# Fitting a helical minibinder to phosphoglycerate mutase

The starting design is a 69-residue minibinder that lays its first and third helices against phosphoglycerate mutase, a glycolytic enzyme, here from Pseudomonadota.

Target sequence: MSLLLIRHGETALNVARVLQPAATPLSERGIAQAEALAARLATMDVRAIVSSDLPRALRTAQAIAAATGAPIETTPLLQERNFGDWRGQPYDTMPVDPLTMTGAPPGGESVAVFAQRVAAAFAHVVQRRAALGGTLAVVTHGLVIRALLAAHVRLDEGVAPPGHLGNTGLSVIDAQAPHRASLVDCTAHLRPDVRDDARALSGG

Starting design: QPSPERRRADRRFIREMRRHADRVGDDDFEDVFAEFRADYERTGRLSPAILRRVAEAMERDYERRLARR

Predicted complex (target, then binder):
């Protein structure tokens, strides 16, 4: 019985290193990545999918649903950290690192507000999985997964948190407390032609 | 002068934005995309200003669609 944590597939703005607007779609490579992940998950008895309602996450969830037959529920609780008025700005031109700042961008979320929302999202998916009695796939965003791994998942001794989270990266989490991870940020399903770009943004 | 690798990445980005424009069918985004294409043809670069305008147009279109749901 597991929670599968999944980052959405590649977007052009991940590659361009731009803080993404809500509507940003998957790239062609991102769709191919989502399909490769979906084929991997087809053998993992996925009973349902809970996804961020942002299009890039939902499109990734739709690939999984097509391969597994699992129904999709969406929730805004799984949205990426809201960067407000900073969305659309190239990451490398900003005077502060938006992915590590603690304060709220204008119209956005502070780290504290974001952390509260992620905690609520985690409680929701744990309860949803318990009601299913099976494996639940969770499709979300880089900063959400980083926050989940830091605050809600128990890593095994000797397992380091990832420095970069890959598009369609798969983490396998025990559904029961203390939610031990047996796999973190695995992209083994990706062939070389759609392999994760280590230079692309892991969040935003 | 951008490298051949940079130019290939830029053309891939432009292709992805063309796909998005076709998918959404939004006149505002079409206008922004036309300006973006013209600027890229003139300068050979994806400037921060261009990227911001594209991102803002995407956001406006998305917000309009949410308002109609």
């Amino acid at each position: 019985m597991s929670l599968l944590l999944i980052r959405h597939g590649e977007t052009a703005l991940n590659v361009a290193r731009v803080l993404q607007p809500a509507a940003t779609p998957l790239s062609e490579r991102g769709i191919a990545q989502a399909e490769a992940l979906a084929a991997r998950l087809a053998t993992m008895d996925v009973r349902a999918i809970v996804s961020s309602d942002l299009p890039r996450a939902l499109r990734t969830a739709q690939a999984i649903a097509a391969a597994t037959g699992a129904p999709i529920e969406t929730t805004p609780l799984l949205q990426e950290r809201n960067f407000g008025d900073w969305r659309g700005q190239p990451y490398d031109t900003m005077p502060v690192d938006p992915l590590t700042m603690t304060g709220a961008p204008p119209g956005g979320e502070s780290v504290a507000v974001f952390a509260q929302r992620v905690a609520a999202a985690f409680a929701h998916v744990v309860q949803r999985r318990a009601a299913l009695g099976g494996t639940l796939a969770v499709v979300t965003h880089g900063l959400v997964i980083r926050a989940l791994l830091a605050a809600h998942v128990r890593l095994d001794e000797g397992v380091a948190p990832p420095g970069h989270l890959g598009n369609t990266g798969l983490s396998v989490i025990d559904a029961q407390a203390p939610h031990r991870a047996s796999l973190v940020d695995c992209t083994a399903h990706l062939r070389p032609d759609v392999r994760d770009d280590a230079r692309a943004l892991s969040g935003g | 002068q951008p490298s051949p690798e940079r130019r290939r990445a830029d053309r891939r980005f432009i292709r992805e934005m063309r796909r998005h424009a076709d998918r959404v069918g939004d006149d505002d985004f079409e206008d922004v995309f036309a300006e973006f294409r013209a600027d890229y043809e003139r300068t050979g670069r994806l400037s921060p200003a261009i990227l911001r305008r594209v991102a803002e147009a995407m956001e406006r279109d998305y917000e309009r669609r949410l308002a109609r749901r």

On binder helix 1, F13 rests against the target's A12, L13 and A16, while E16 and R19 meet the target's E28. Helix 3 runs along the target's loops, with binder A55, M58, E59 and Y62 gathered around target residues 21 to 25. All structures and binding outcomes here are computed, and none has been measured.

Each step adds mutations to the current lead, the best design so far.

## The loop around target P21

Step 1 changes R to N at position 19, M to V at position 58 and Y to I at position 62. The predicted binding call is much weaker than for the starting design. No reliable pose emerges, so any explanation rests on the old contacts. Binder R19 forms a salt bridge with target E28, M58 lies on target P21, T24 and P25, and Y62 covers target A22, A23 and P55. All three replacements are shorter and may fall short of these partners.

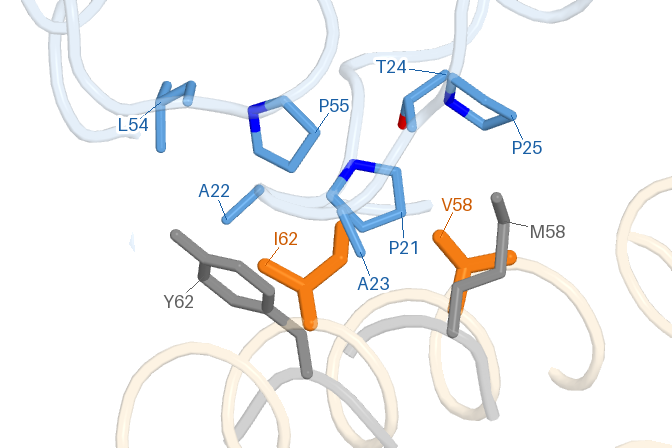
Y62I and M58V laid onto the earlier pose near target P21 to P25 and P55, with old side chains gray, new ones orange and target residues blue. In every panel, a dashed line is a polar contact in that particular model; the description keeps to bonds found in a majority of the models.

Step 2 swaps R to K at position 19 and A to K at position 55. Predicted binding trails the current lead by a wide margin, and the model cannot place the binder with confidence. Lysine keeps the charge at binder position 19. At 55, however, it replaces a lone methyl group tucked against target P21 and G88 with a long, charged chain that may not fit.

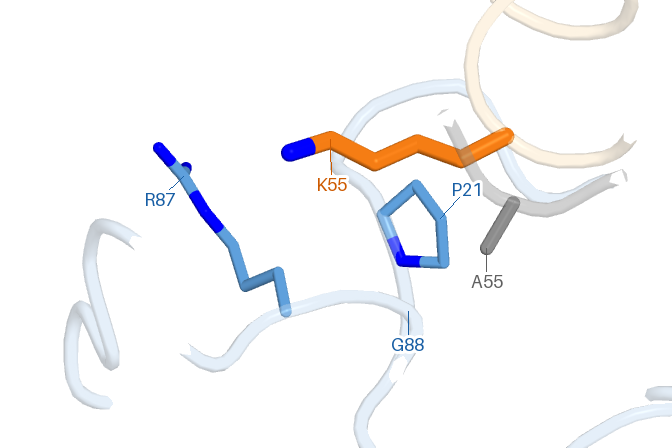
A55K beside target P21, R87 and G88.

Step 3 brings R to K at position 23, A to N at position 55 and M to G at position 58. The binder is expected to hold the target far less avidly, and its pose is uncertain. Binder R23 and M58 both touch target P25 in the current lead. Glycine removes the methionine's packing surface and tends to loosen a helix, while asparagine puts a polar group against target P21. Either could be costly.

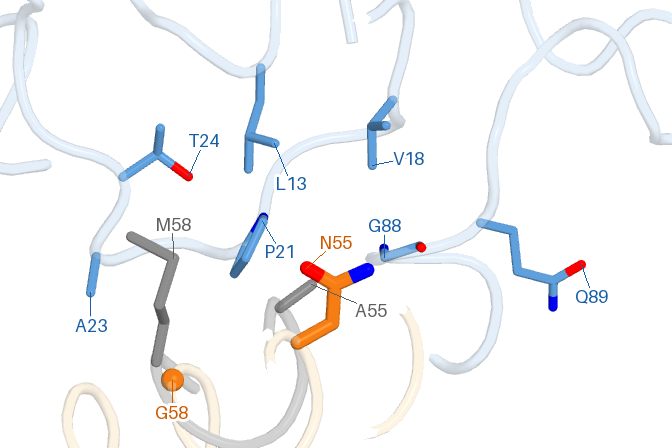
A55N and M58G laid onto the earlier pose near target P21, T24 and G88.

## Target E28 and the loop around Q89

Step 4 changes E to D at position 16 and R to Q at position 52. The modelled association is strongly favored over the current lead. Binder D16 keeps the contact with target S27 and the hydrogen bond to the backbone of target E28, though it leaves target A12 and still sits near E28's like charge. Binder Q52 touches target P90 as well as the Q89 that arginine reached. Elsewhere, binder R15 gains a salt bridge with target E28, and M58 loses target T24.

The shorter side chains may let both helices settle more comfortably, but their contributions cannot be separated. Both mutations carry forward.

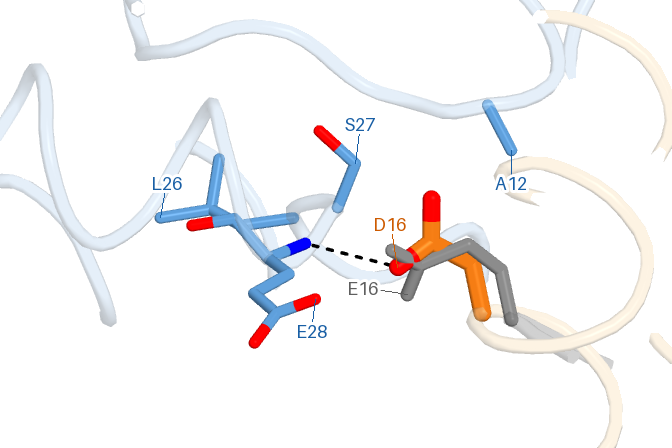
E16D beside target A12, S27 and E28.

Step 5 tries R to F at position 15, A to M at position 55 and M to I at position 58. The computed call is a steep drop from the current lead, with no dependable pose. Phenylalanine cannot make binder R15's new salt bridge to target E28. On helix 3, a larger residue at 55 and a branched one at 58 also reshape the surface that meets target P21.

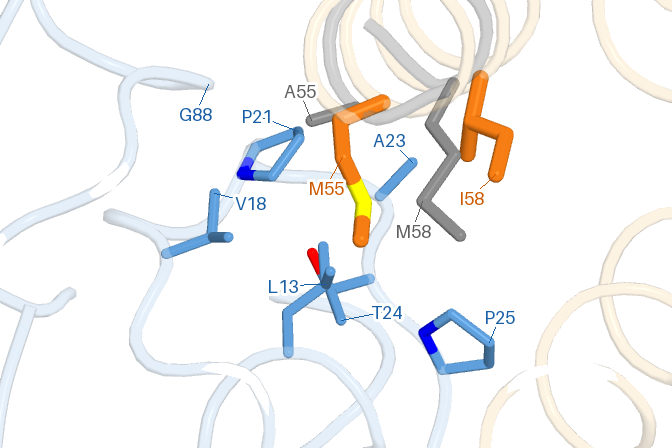
A55M and M58I laid onto the earlier pose near target P21, P25 and G88.

Step 6 combines R to A at position 12, P to L at position 48 and E to Y at position 59. Predicted binding falls far behind the current lead, and the placement is unreliable. Alanine removes a like-charge encounter between binder R12 and target R29, along with their packing. Binder P48 normally rests on target P90 and T93. The clearest chemical cost is probably at binder E59, which pairs with target R87 and hydrogen-bonds to the backbone of target A22. Tyrosine has no charge to offer the arginine.

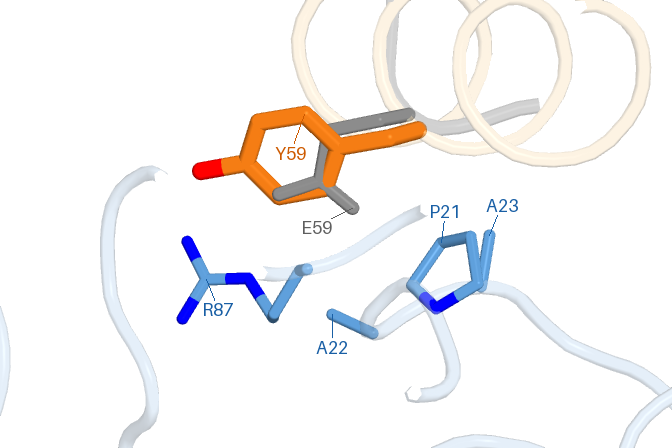
E59Y laid onto the earlier pose near target P21, A22 and R87.

Step 7 makes D to S at position 16, Q to T at position 52 and Y to D at position 62. This binder may well bind far less avidly, going by a prediction that finds no firm pose. It changes both residues introduced in step 4, shortening the one that reaches target Q89 and P90. It also trades an aromatic ring for a charge beside target A22, A23 and P55, a nonpolar patch that seems ill suited to aspartate.

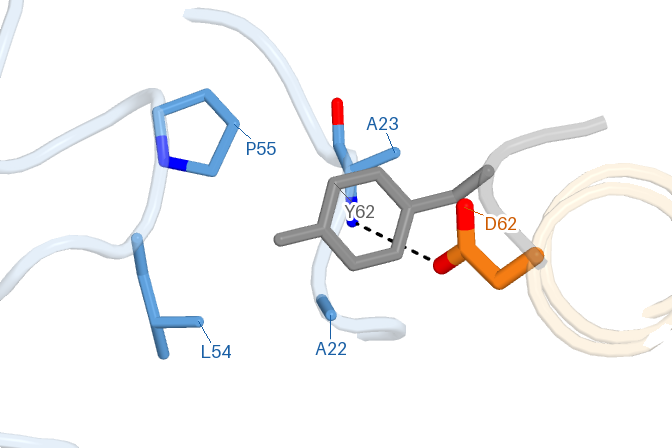
Y62D beside target A22, A23 and P55.

Step 8 changes D to V at position 16, R to D at position 19 and Q to R at position 52. The predicted association is heavily disfavored relative to the current lead, and no clear pose forms. Valine's side chain cannot hydrogen-bond to the backbone of target E28. Binder R19 now only grazes E28, but aspartate there could repel it. Arginine at 52 restores the starting residue, so it is unlikely to explain the lost pose alone.

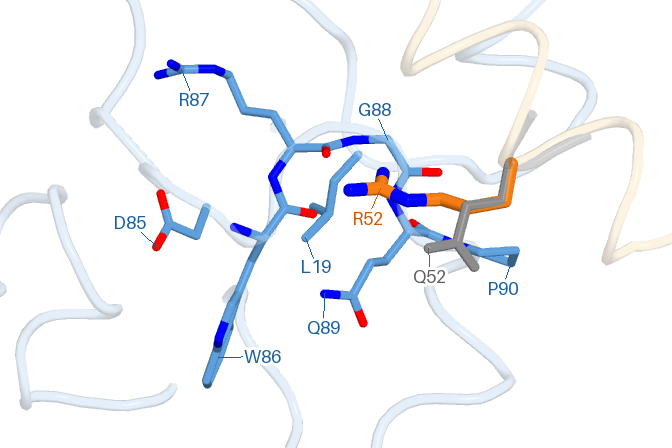
Q52R laid onto the earlier pose near target Q89 and P90.

## The space between target P21 and G88

Step 9 pairs D to S at position 39 with A to L at position 55. The predicted call is sharply weaker than the current lead, without a trustworthy pose. Binder D39, on helix 2, has no steady contact with the target, so suspicion falls on leucine crowding target P21 and G88. An effect of serine on the binder's fold remains possible.

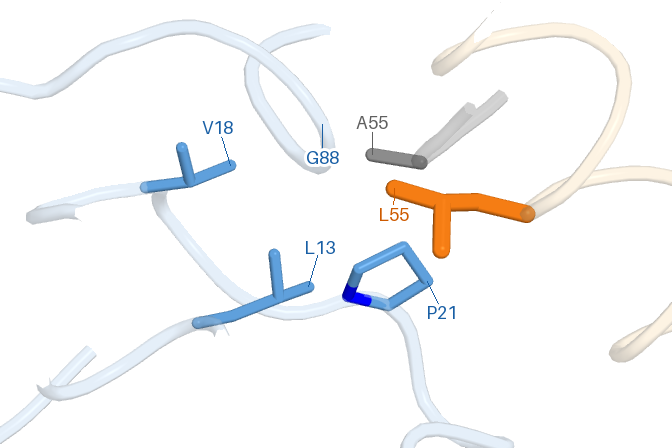
A55L among target L13, V18, P21 and G88.

Step 10 pairs R to E at position 23 with A to L at position 55. Computed binding lags far behind the current lead, again with no settled pose. Binder R23 only brushes target P25, so there is little direct contact to lose, although its charge is reversed. The shared leucine is the simpler explanation.

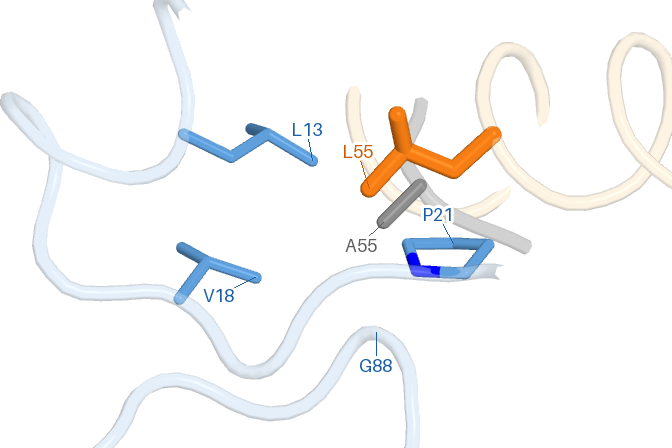
A55L with target P21, G88 and nearby L13 and V18.

Step 11 changes A to E at position 55 and E to N at position 59. The binder is predicted to grip the target much less avidly, and its position is in doubt. Neutral asparagine gives up binder E59's salt bridge to target R87. Supplying a glutamate one helical turn earlier does not compensate, perhaps because it must squeeze in where alanine meets target P21 and G88.

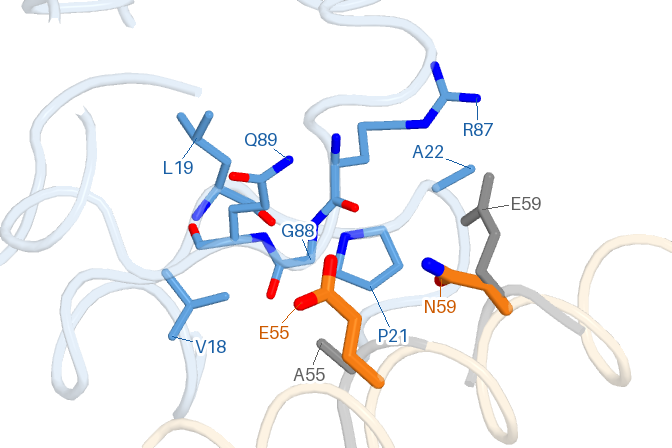
A55E and E59N laid onto the earlier pose near target P21, A22, R87 and G88.

## Target V18 and the edges of the site

Step 12 swaps L to F at position 51 and Y to L at position 62. The modelled association is strongly disfavored, and the complex has no convincing arrangement. In the current lead, binder L51 touches target A16 and V18, where a rigid ring may be awkward. Leucine at 62 stays hydrophobic but lacks the broad face that tyrosine lays over target A22, A23 and P55.

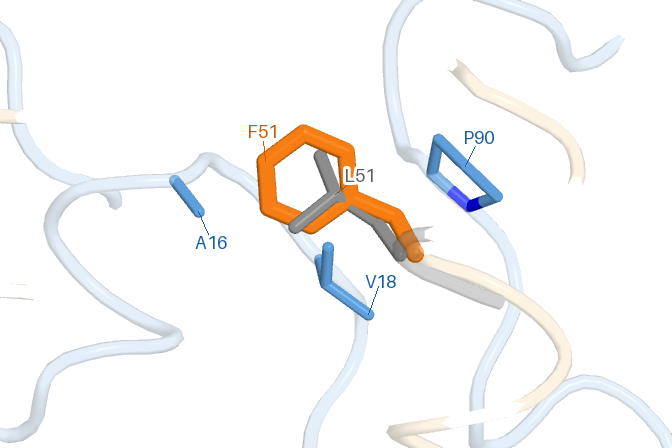
L51F laid onto the earlier pose near target A16, V18 and P90.

Step 13 changes D to E at position 16 and P to L at position 48. The computed call is far below the current lead, with no secure pose. Glutamate at 16 already made the backbone hydrogen bond to target E28 in the starting design, so the reversal seems an incomplete explanation. Losing binder P48 may disturb both the contact with target P90 and T93 and the start of helix 3.

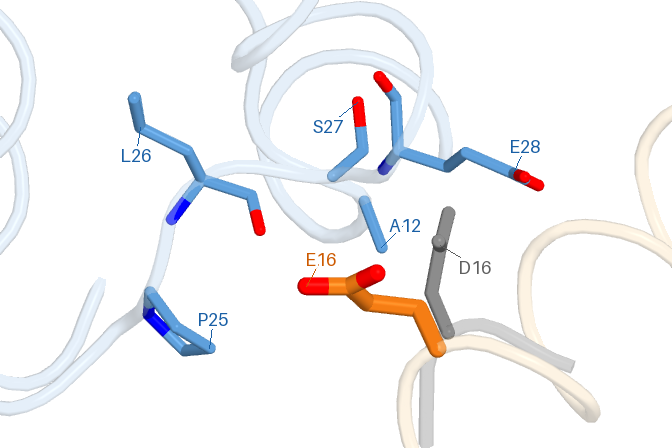
D16E laid onto the earlier pose near target A12, S27 and E28.

Step 14 brings D to T at position 16 and A to L at position 55. Predicted binding trails the current lead badly, and the pose is unresolved. Threonine may not reproduce binder D16's hydrogen bond to the backbone of target E28. With leucine again facing target P21 and G88, though, this says little about threonine itself.

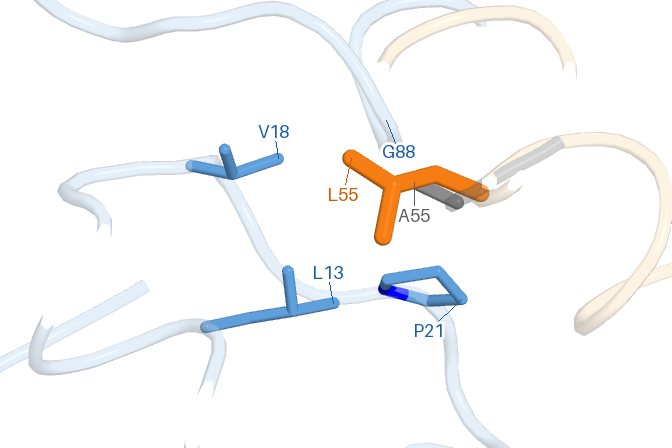
A55L laid onto the earlier pose among target L13, V18, P21 and G88.

Step 15 changes R to I at position 19, G to Q at position 25 and L to K at position 51. The prediction is that this binder may well bind more avidly than the current lead. Binder I19 packs against target E28, which arginine was only grazing, and binder R15 adds packing there too. Binder K51 keeps leucine's contacts with target A16 and V18 and adds a hydrogen bond to the A16 backbone. Lysine plausibly suits this spot because its carbon chain can pack while its tip donates a hydrogen bond.

Binder Q25 sits in a loop with no steady target contact. No mutation can take sole credit, and all three carry forward.

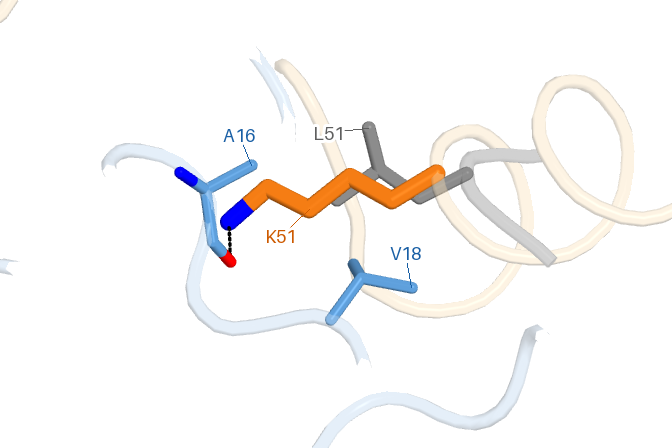
L51K beside target A16 and V18.

Step 16 tries R to E at position 23, P to R at position 48 and R to Q at position 69. The predicted association is greatly disfavored relative to the current lead. Binder R48 only skims target P90 and T93, where proline sat snugly, and E23 loses the faint contact with target P25. Position 69 stays clear of the target. Binder F13 also slips off target A16 and K51 off target V18, suggesting a loosening that spreads beyond the mutated sites.

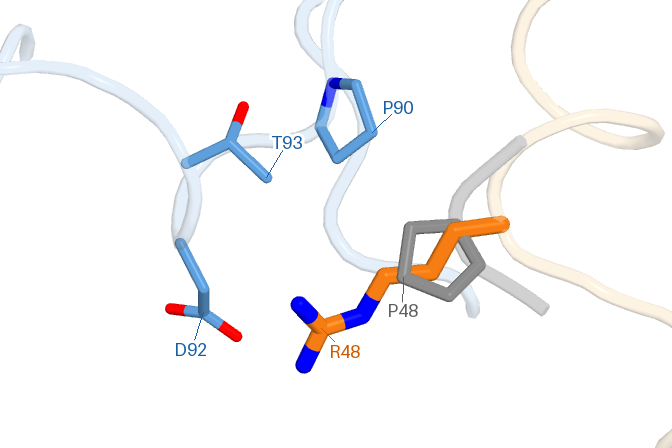
P48R beside target P90, D92 and T93.

## Target V15 and the binder's middle helix

Step 17 changes A to L at position 9 and F to L at position 36. The predicted binding call improves on the current lead. Binder L9 just reaches target V15, where alanine had no steady contact, and position 36 makes none before or after. Meanwhile binder P48 loses target T93, and K51 loses target V18. These contacts do not readily explain the gain, which might involve the binder's internal packing. Both mutations carry forward.

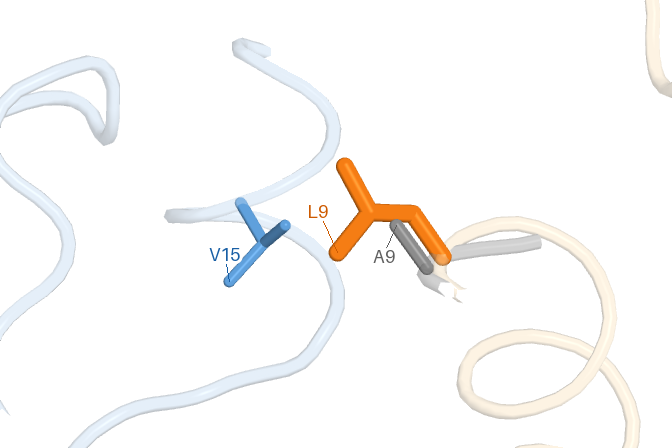
A9L beside target V15.

Step 18 pairs D to A at position 27 with A to L at position 55. Computed binding falls well short of the current lead, a large loss with no credible pose. Binder D27, on helix 2, has no steady target contact. Leucine at 55 has now fared poorly with four different partners, which points to crowding against target P21 and G88, although it is never tested alone.

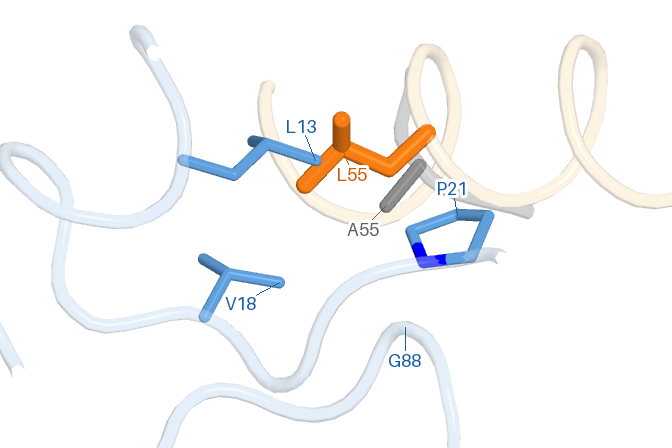
A55L laid onto the earlier pose beside target P21 and G88, with L13 and V18 nearby.

## What this target wants

The best design comes from step 17 and carries the mutations of steps 4, 15 and 17. It is predicted to bind far better than the start, with a confidently modelled interface.

Final design: QPSPERRRLDRRFIRDMRIHADRVQDDDFEDVFAELRADYERTGRLSPAIKQRVAEAMERDYERRLARR

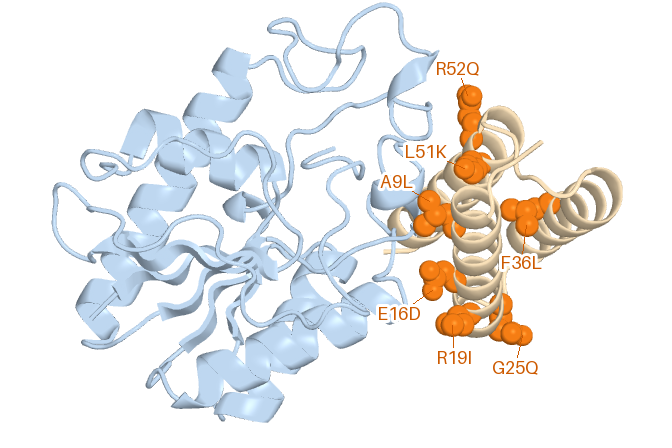
The whole final complex, with the target pale blue, the binder pale orange and side chains that differ from the start as orange spheres.

On binder helix 1, the predictions favor surrounding target E28 with complementary chemistry: arginine at 15 for a salt bridge, aspartate at 16 for a backbone hydrogen bond and isoleucine at 19 for packing. Binder F13 on the target's A12, L13 and A16, and binder H20 on target P25, persist from the start, though neither is varied.

On helix 3, they favor lysine at 51 against target A16, glutamine at 52 against target Q89 and P90, and a small alanine at 55 against target P21 and G88. Beyond that, they favor keeping a flexible methionine at 58 over target P21 and P25, glutamate at 59 to pair with target R87, and an aromatic tyrosine at 62 over target A22 and A23.

The most consistent warning is against enlarging binder position 55, since every variant that does so loses its pose, whether the new side chain is hydrophobic, polar or charged. Replacing binder P48, M58, E59 or Y62 also accompanies large predicted losses. Because mutations always arrive in groups, these preferences are inferences from the overall pattern.